Mutating a minibinder against a CopG domain protein

A tryptophan on one of the target's helices offers a broad aromatic face to a 66-residue minibinder. The target is a ribbon-helix-helix CopG domain-containing protein from the Terrabacteria group, possibly just one domain of it. All structures and outcomes here are computed, and no affinity is measured.

Target: MYYVYKRHNKAVAMSTPVTTRLERGVLEAVQRRAARARRSRSDTIAELIRLGLDMLRYPGMTFVDGPAGLRAHIAGTGLDVWEIVTVHRAHRRSEDAVLRHLPQLSRRQLRTALAYWSNHREEIDAVLREQERAPEEWSREVAVSGPTGR

Starting binder: NKLLDYIEEQAKKINAESQQIVLDFIEKSKGLTSKEIAFKFIEFSEEYPLPTAGLRGEVLRFYLSQ

Modelled complex:
């Protein structure tokens, strides 16, 4: 599960305006995405640029849309970054143990996921905190749910 | 059962030994309601923390989203 995380530091509060020309088809695609996410066009453009830069910095990474937003993902593996980090922690941060548990993952892909996490800790750790709920907390939530999961 | 199908699909990502542990859970859970399966999966994930690493939250969120 991907969370769009905004830091509260000064960089998030202030930004530098930039003007550029976009081809009509590109602008229309951006507008459709913004409408779907209920976000402004400007916020959508800024997000897409950040994702593109991340994909260039971390070869083999991509981002997939999910019900709770975009998820950082290792292309071709079916694994989100947070899943890999969870397994890494569970195996006492042993790379060899992770690769044995997730046999479709290469060591390079594991290290790429860990590098992304180290530079996006707030994003990834927010997902991990949700996963770290105690079994008692999960049991309470299941107990009050109906058959449809509400 | 959609929850068991989802659990089985998630198990395809992990090694054969760990996958078999999850498949055994699925077999033992056939015939149960999704709510019963969710409760049993919480217990299962505590008994087998390494084979189920990263699965508990995904499985339970899938259940709750249904």
């Amino acid at each position: 599960m991907y969370y769009v995380y905004k830091r509260h530091n000064k960089a998030v509060a202030m930004s530098t305006p930039v003007t550029t020309r976009l081809e009509r088809g590109v602008l229309e695609a951006v507008q459709r995405r913004a409408a779907r996410a209920r976000r402004s066009r400007s916020d959508t453009i800024a997000e897409l640029i950040r994702l593109g830069l991340d994909m260039l910095r971390y070869p083999g990474m991509t981002f997939v849309d999910g019900p709770a937003g975009l998820r950082a993902h290792i292309a071709g593996t079916g694994l989100d970054v947070w899943e890999i980090v969870t397994v890494h922690r569970a195996h006492r941060r042993s790379e060899d143990a992770v690769l044995r548990h997730l046999p479709q993952l290469s060591r390079r892909q594991l290290r790429t996921a860990l590098a992304y996490w180290s530079n996006h800790r707030e994003e990834i750790d927010a997902v991990l905190r949700e996963q770290e709920r105690a079994p008692e907390e999960w049991s309470r939530e299941v107990a009050v749910s109906g058959p449809t999961g509400r | 059962n959609k929850l068991l199908d989802y659990i089985e699909e998630q198990a395809k990502k992990i090694n054969a030994e760990s996958q078999q542990i999850v498949l055994d859970f699925i077999e033992k859970s056939k015939g149960l309601t999704s709510k019963e399966i969710a409760f049993k999966f919480i217990e299962f994930s505590e008994e087998y923390p390494l084979p189920t690493a990263g699965l508990r939250g995904e499985v339970l969120r899938f259940y709750l989203s249904q």

That tryptophan is W138. Mutations are always in the binder, and the residues they touch belong to the target. Each candidate is built from the running best, initially the starting binder, and compared with it.

Q: I42 in binder helix 3 rests on P135, W138 and S139, while Y63 in helix 4 lies against V142 and S145 and hydrogen-bonds to S145. Does I42→V with Y63→L enhance predicted binding?

A: No, it greatly reduces predicted binding. Both new residues touch only W138, the binder shifts, and its K35 and F39 lose contact with A143. The smaller side chains probably fill the surface poorly, though their effects cannot be separated.

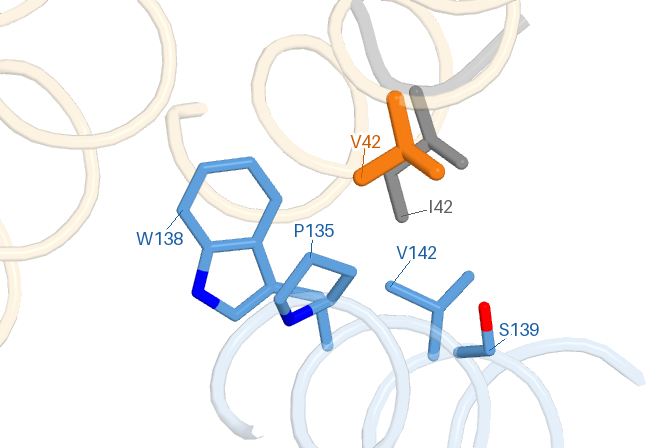
I42→V near target P135, W138, S139 and V142, with the old side chain gray, the new one orange and target residues blue. Here and below, any dashes link polar atoms that lie close in one sampled model; some don't hold up in repeat predictions, and the text doesn't count them.

Q: Is Y63→Q, which replaces the ring lying on V142 and S145, expected to bind less well than the running best?

A: Yes, far weaker binding is predicted. No reliable placement emerges for the binder. Glutamine can form hydrogen bonds but presumably cannot replace the ring's flat packing surface.

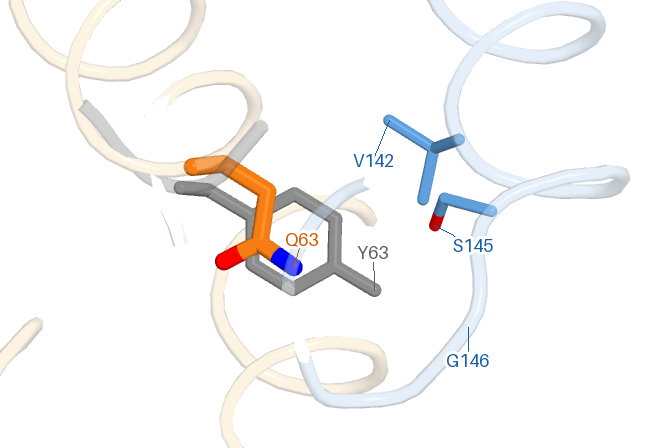
Y63→Q laid onto the earlier pose, near target V142, S145 and G146.

Q: K13 in binder helix 1 hydrogen-bonds to the G78 backbone, touches L79 and forms a salt bridge with E83. In which direction does K13→M shift predicted affinity?

A: Downward; predicted affinity drops. M13 makes no lasting contact, and the binder's N15 leaves P103. Methionine has a similar length but lacks the charged amino group that seems to hold this position.

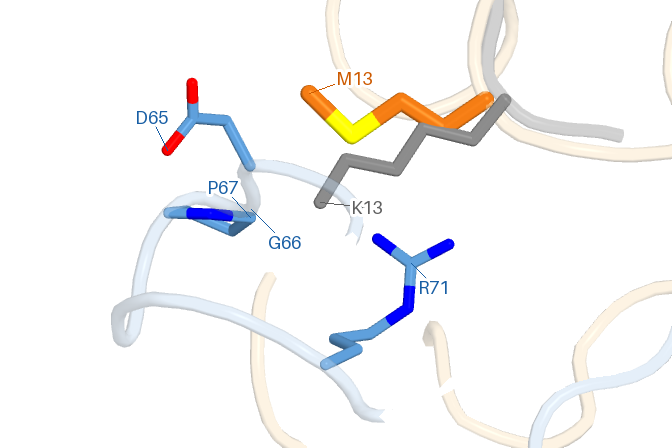
K13→M with the old binder laid onto the new pose, near target D65, G66, P67 and R71.

Q: Y63→S exchanges the tyrosine on V142 and S145 for a small side chain that also carries a hydroxyl. Is this candidate predicted to bind less or more avidly?

A: Much less avidly, in the prediction. The complex has no trustworthy arrangement. A hydroxyl so close to the backbone probably cannot reach S145, and little remains to cover V142.

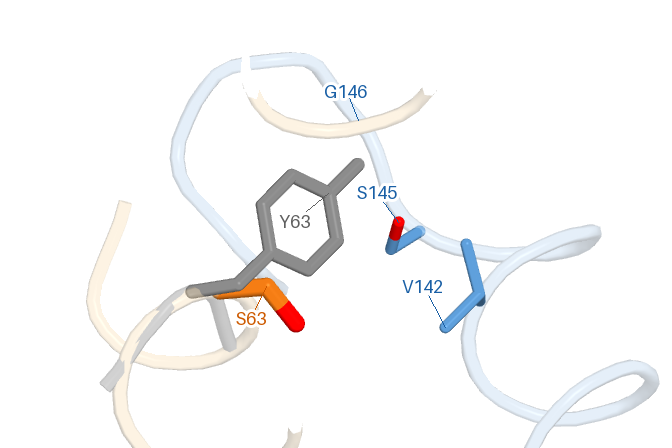
Y63→S laid onto the earlier pose, near target V142, S145 and G146.

Q: If K13→N, replacing the lysine that meets G78, L79 and E83, were the only difference, would predicted binding remain the same?

A: No, it is expected to decrease. N13 loses those partners and makes a backbone hydrogen bond to Q104 instead. Taken with methionine, this suggests that both reach and a charged tip matter here.

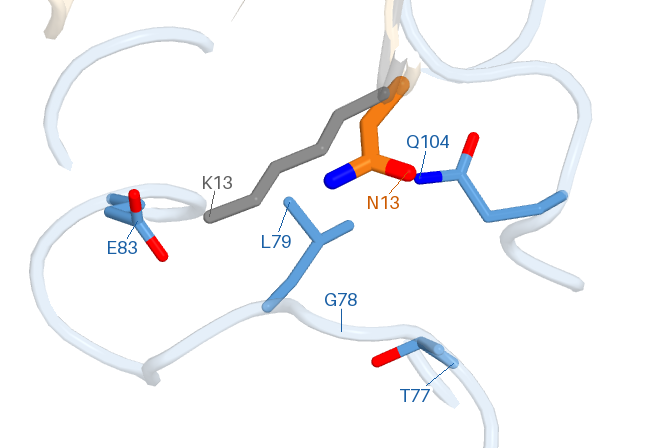
K13→N near target G78, L79, E83 and Q104.

Q: Y6 in binder helix 1 has no consistent contact with the target. Does Y6→F enhance predicted binding?

A: Yes, it enhances predicted binding, and this candidate becomes the running best. F6 also stays clear of the target, so contacts do not explain the gain. Removing the hydroxyl might suit the binder's own packing.

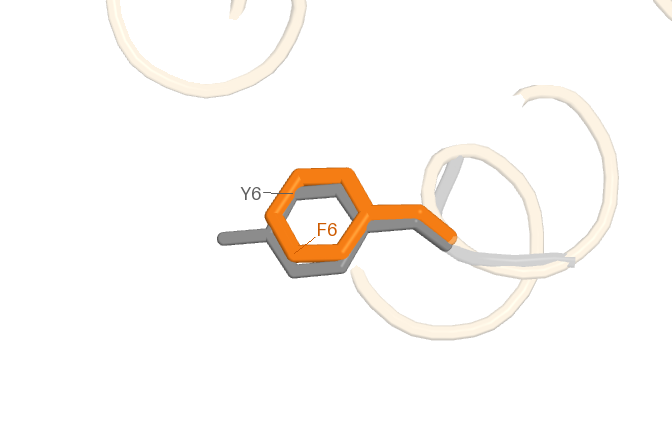
Y6→F, with no target residue close enough to be drawn.

Q: In binder helix 4, E58 leans on W82 and L60 on W138. Is E58→K with L60→M expected to bind less well than the running best?

A: No; better binding is predicted, and both mutations join Y6→F in the running best. K58 keeps W82, adds packing and a salt bridge with E83, and makes a backbone hydrogen bond to Q131. M60 stays on W138. Placing a positive charge beside E83 is a plausible cause, but neither mutation is tested alone.

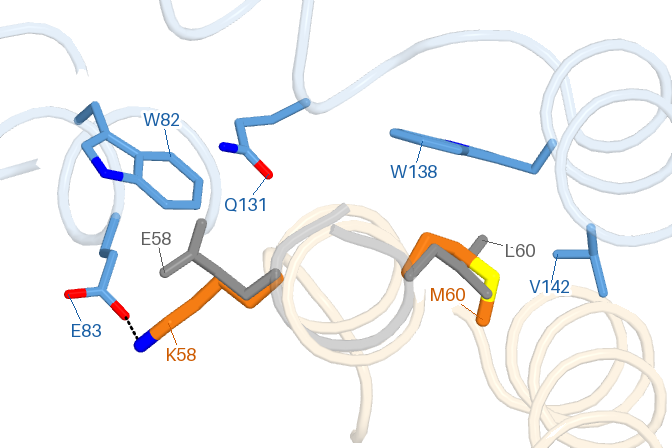
E58→K and L60→M near target W82, E83, Q131 and W138.

Q: L50, in a binder loop, sits against A90 and H91, and K58 engages W82, E83 and Q131. Which way does L50→F with K58→R shift predicted affinity?

A: Downward; predicted affinity drops sharply. F50 keeps both partners and adds a backbone hydrogen bond to H101. R58 retains the E83 salt bridge but loses W82 and Q131. The right charge alone is apparently insufficient for this pair, and either bulkier side chain could be the poor fit.

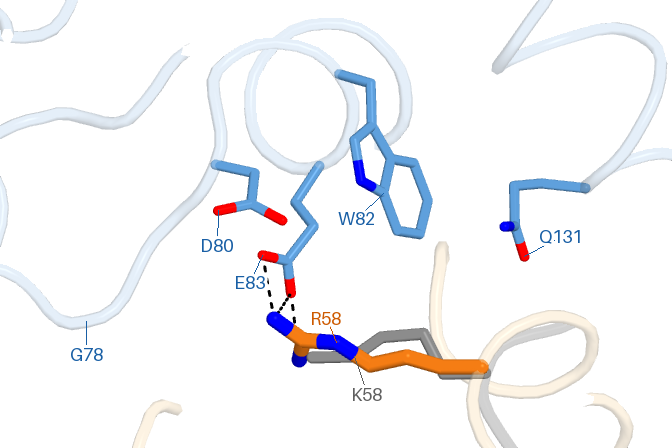
K58→R near target W82, E83 and Q131.

Q: A38 in binder helix 3 touches V142, and R61 in helix 4 now forms a salt bridge with E130. Is A38→Q with R61→L predicted to bind less or more avidly?

A: Far less avidly, by prediction. The binder cannot be placed with confidence. Glutamine may crowd V142, and leucine cannot pair with E130, but the share of each is unknown.

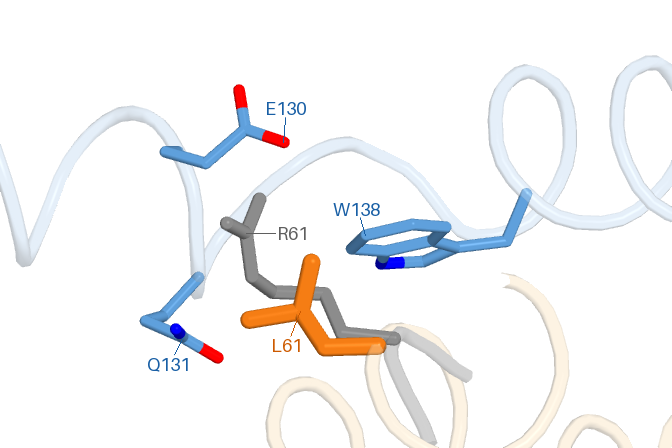
R61→L laid onto the earlier pose, near target E130, Q131 and W138.

Q: I14, in the loop after binder helix 1, nestles against H101. If I14→F were the only difference, would predicted binding remain the same?

A: No, it is expected to decrease greatly. The model finds no convincing docked position. A rigid ring may be too large here and could disturb the binder's neighbouring N15, which hydrogen-bonds to the backbone of R100 and H101.

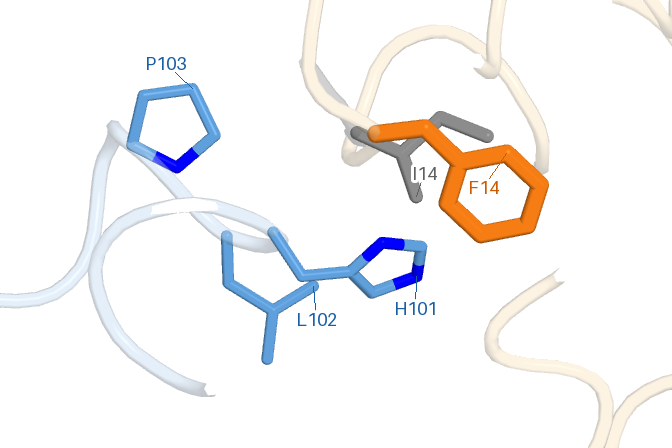
I14→F laid onto the earlier pose, near target H101, L102 and P103.

Q: Y63 covers V142 and S145, and its neighbour L64 rests on E141. Does Y63→K with L64→K enhance predicted binding?

A: No, it greatly reduces predicted binding. K63 still hydrogen-bonds to S145 but loses the packing, and K64 only grazes E141 despite their opposite charges. The binder's G57 gains a backbone hydrogen bond to Q131. Although two positions change, the result fits the other replacements of Y63 in suggesting that the ring matters.

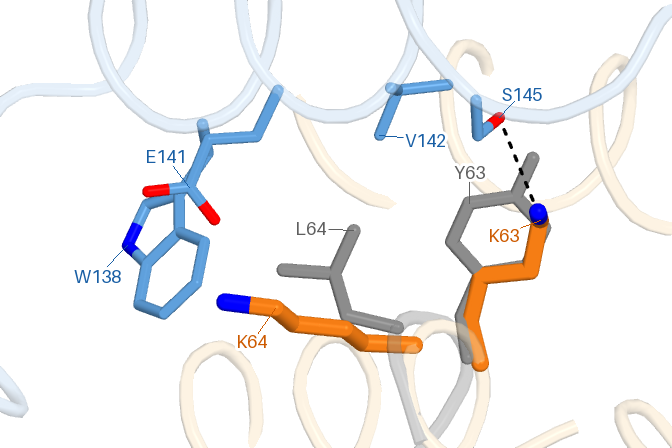
Y63→K and L64→K near target W138, E141, V142 and S145.

Q: A53, in a binder loop, touches V87, and L64 lies on E141. Is A53→N with L64→Y expected to bind less well than the running best?

A: Yes, much weaker binding is predicted. No dependable complex is modelled. Asparagine brings a polar group to a nonpolar contact and tyrosine adds bulk, so either could be responsible.

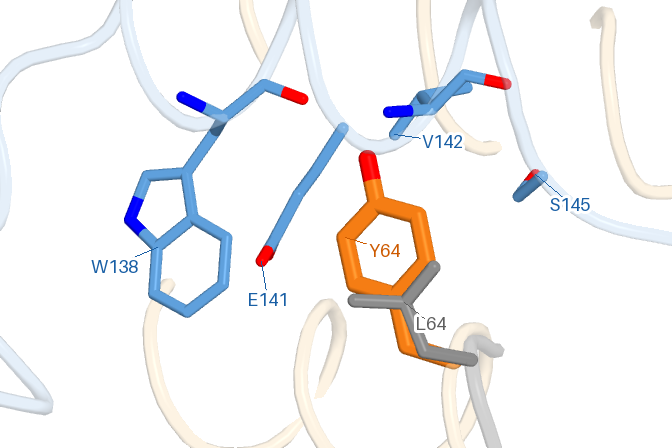
L64→Y laid onto the earlier pose, near target W138, E141, V142 and S145.

Q: I42 fits against P135, W138 and S139. In which direction does I42→M shift predicted affinity?

A: Downward; predicted affinity drops. M42 keeps all three partners and reaches V142, while the binder's A38 loses V142 and its R61 gains W138. The longer, more flexible chain may disturb a snug fit, so additional contacts need not help.

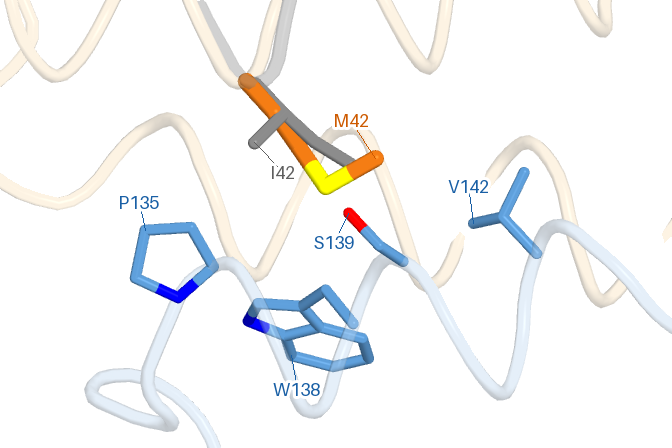
I42→M near target P135, W138, S139 and V142.

Q: L64→E replaces the leucine packed against E141. Is this candidate predicted to bind less or more avidly?

A: Less avidly, in the prediction. E64 puts a negative charge beside E141, and the binder's R61 ends up near the likewise positive R133. Repulsion probably adds to the loss of leucine's packing.

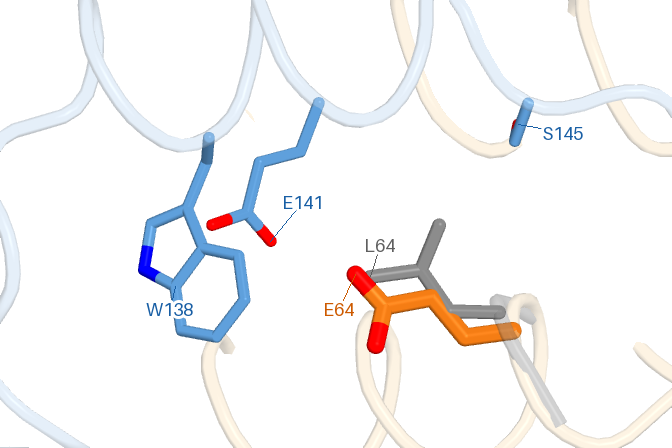
L64→E near target W138, E141 and S145.

Q: If I42→W, at the position touching P135, W138 and S139, were the only difference, would predicted binding remain the same?

A: No, it is expected to decrease. The binder shifts, and W42 lies on E132, R133 and P135, away from W138. The binder's R56 gains a salt bridge with E132, but its K35 lets go of V142 and A143. Tryptophan seems too big for the space isoleucine occupies.

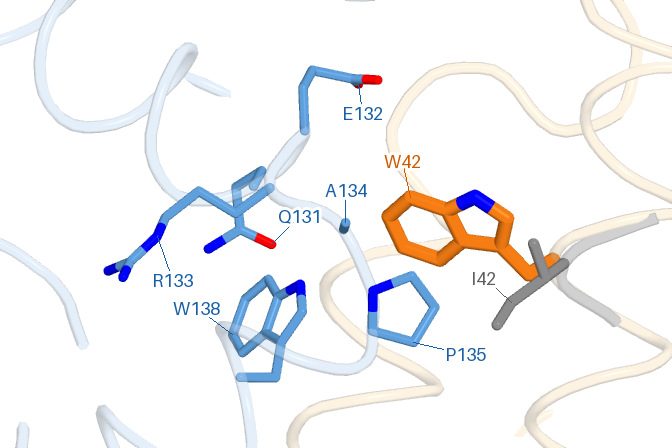
I42→W with the old binder laid onto the new pose, near target E132, R133, P135 and W138.

Q: F39 in binder helix 3 covers S139, V142 and A143, and R61 pairs with E130. Does F39→Y with R61→E enhance predicted binding?

A: No, predicted binding is about unaltered, and the running best stays. Y39 keeps its partners and adds a hydrogen bond to the A143 backbone. E61 brings a like charge near E130 but hydrogen-bonds to Q131. Gains and losses may cancel, or both mutations may matter little.

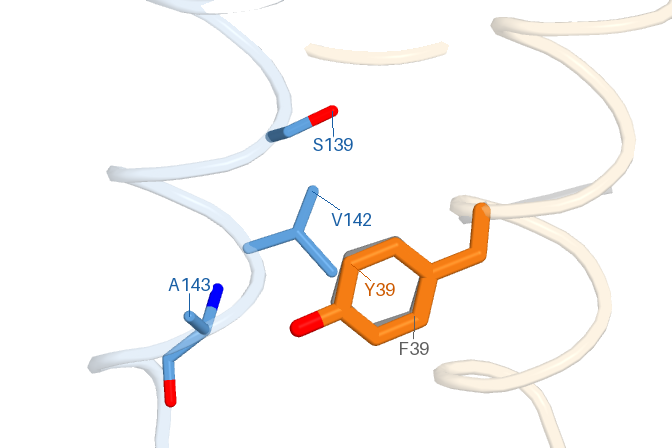
F39→Y near target S139, V142 and A143.

The best design overall carries Y6→F, E58→K and L60→M. It has a confidently modelled interface and is predicted to bind far better than the starting binder.

Final binder: NKLLDFIEEQAKKINAESQQIVLDFIEKSKGLTSKEIAFKFIEFSEEYPLPTAGLRGKVMRFYLSQ

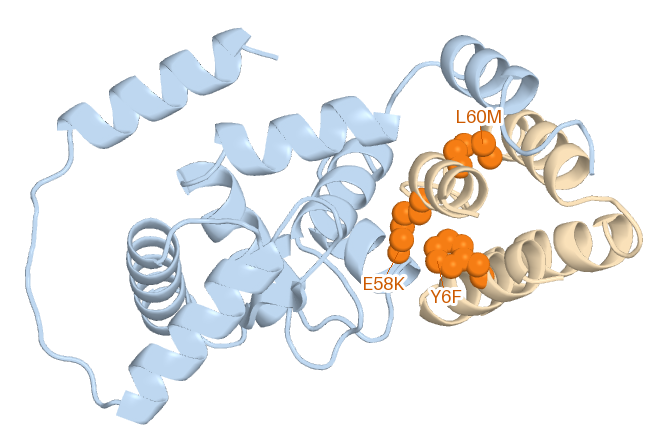
The whole final complex, with the target pale blue, the binder pale orange and side chains that differ from the start as orange spheres.

For the target helix running from P135 to A143, the predictions favor closely fitted hydrophobic side chains. Binder position 42 prefers isoleucine over longer or bulkier residues, and 63 prefers tyrosine, whose ring covers V142 while its hydroxyl can reach S145. Leucine suits 64. The best design also has methionine at 60 on W138, an aromatic ring at 39, and K35 bonding to the A143 backbone.

Around the target's G78, W82 and E83, the predictions favor lysine at binder positions 13 and 58, the latter supported only by paired mutations. Isoleucine is preferred to phenylalanine at 14, against H101, and phenylalanine to tyrosine at 6, away from the interface. The salt bridge from the binder's R61 to E130 appears dispensable, at least alongside F39→Y.

The predictions argue against removing the ring at 63, neutralizing 13, enlarging 14 or 42, and placing an acid beside the target's E141. More tentatively, they favor keeping the small alanines at 38 and 53 and the leucine at 50.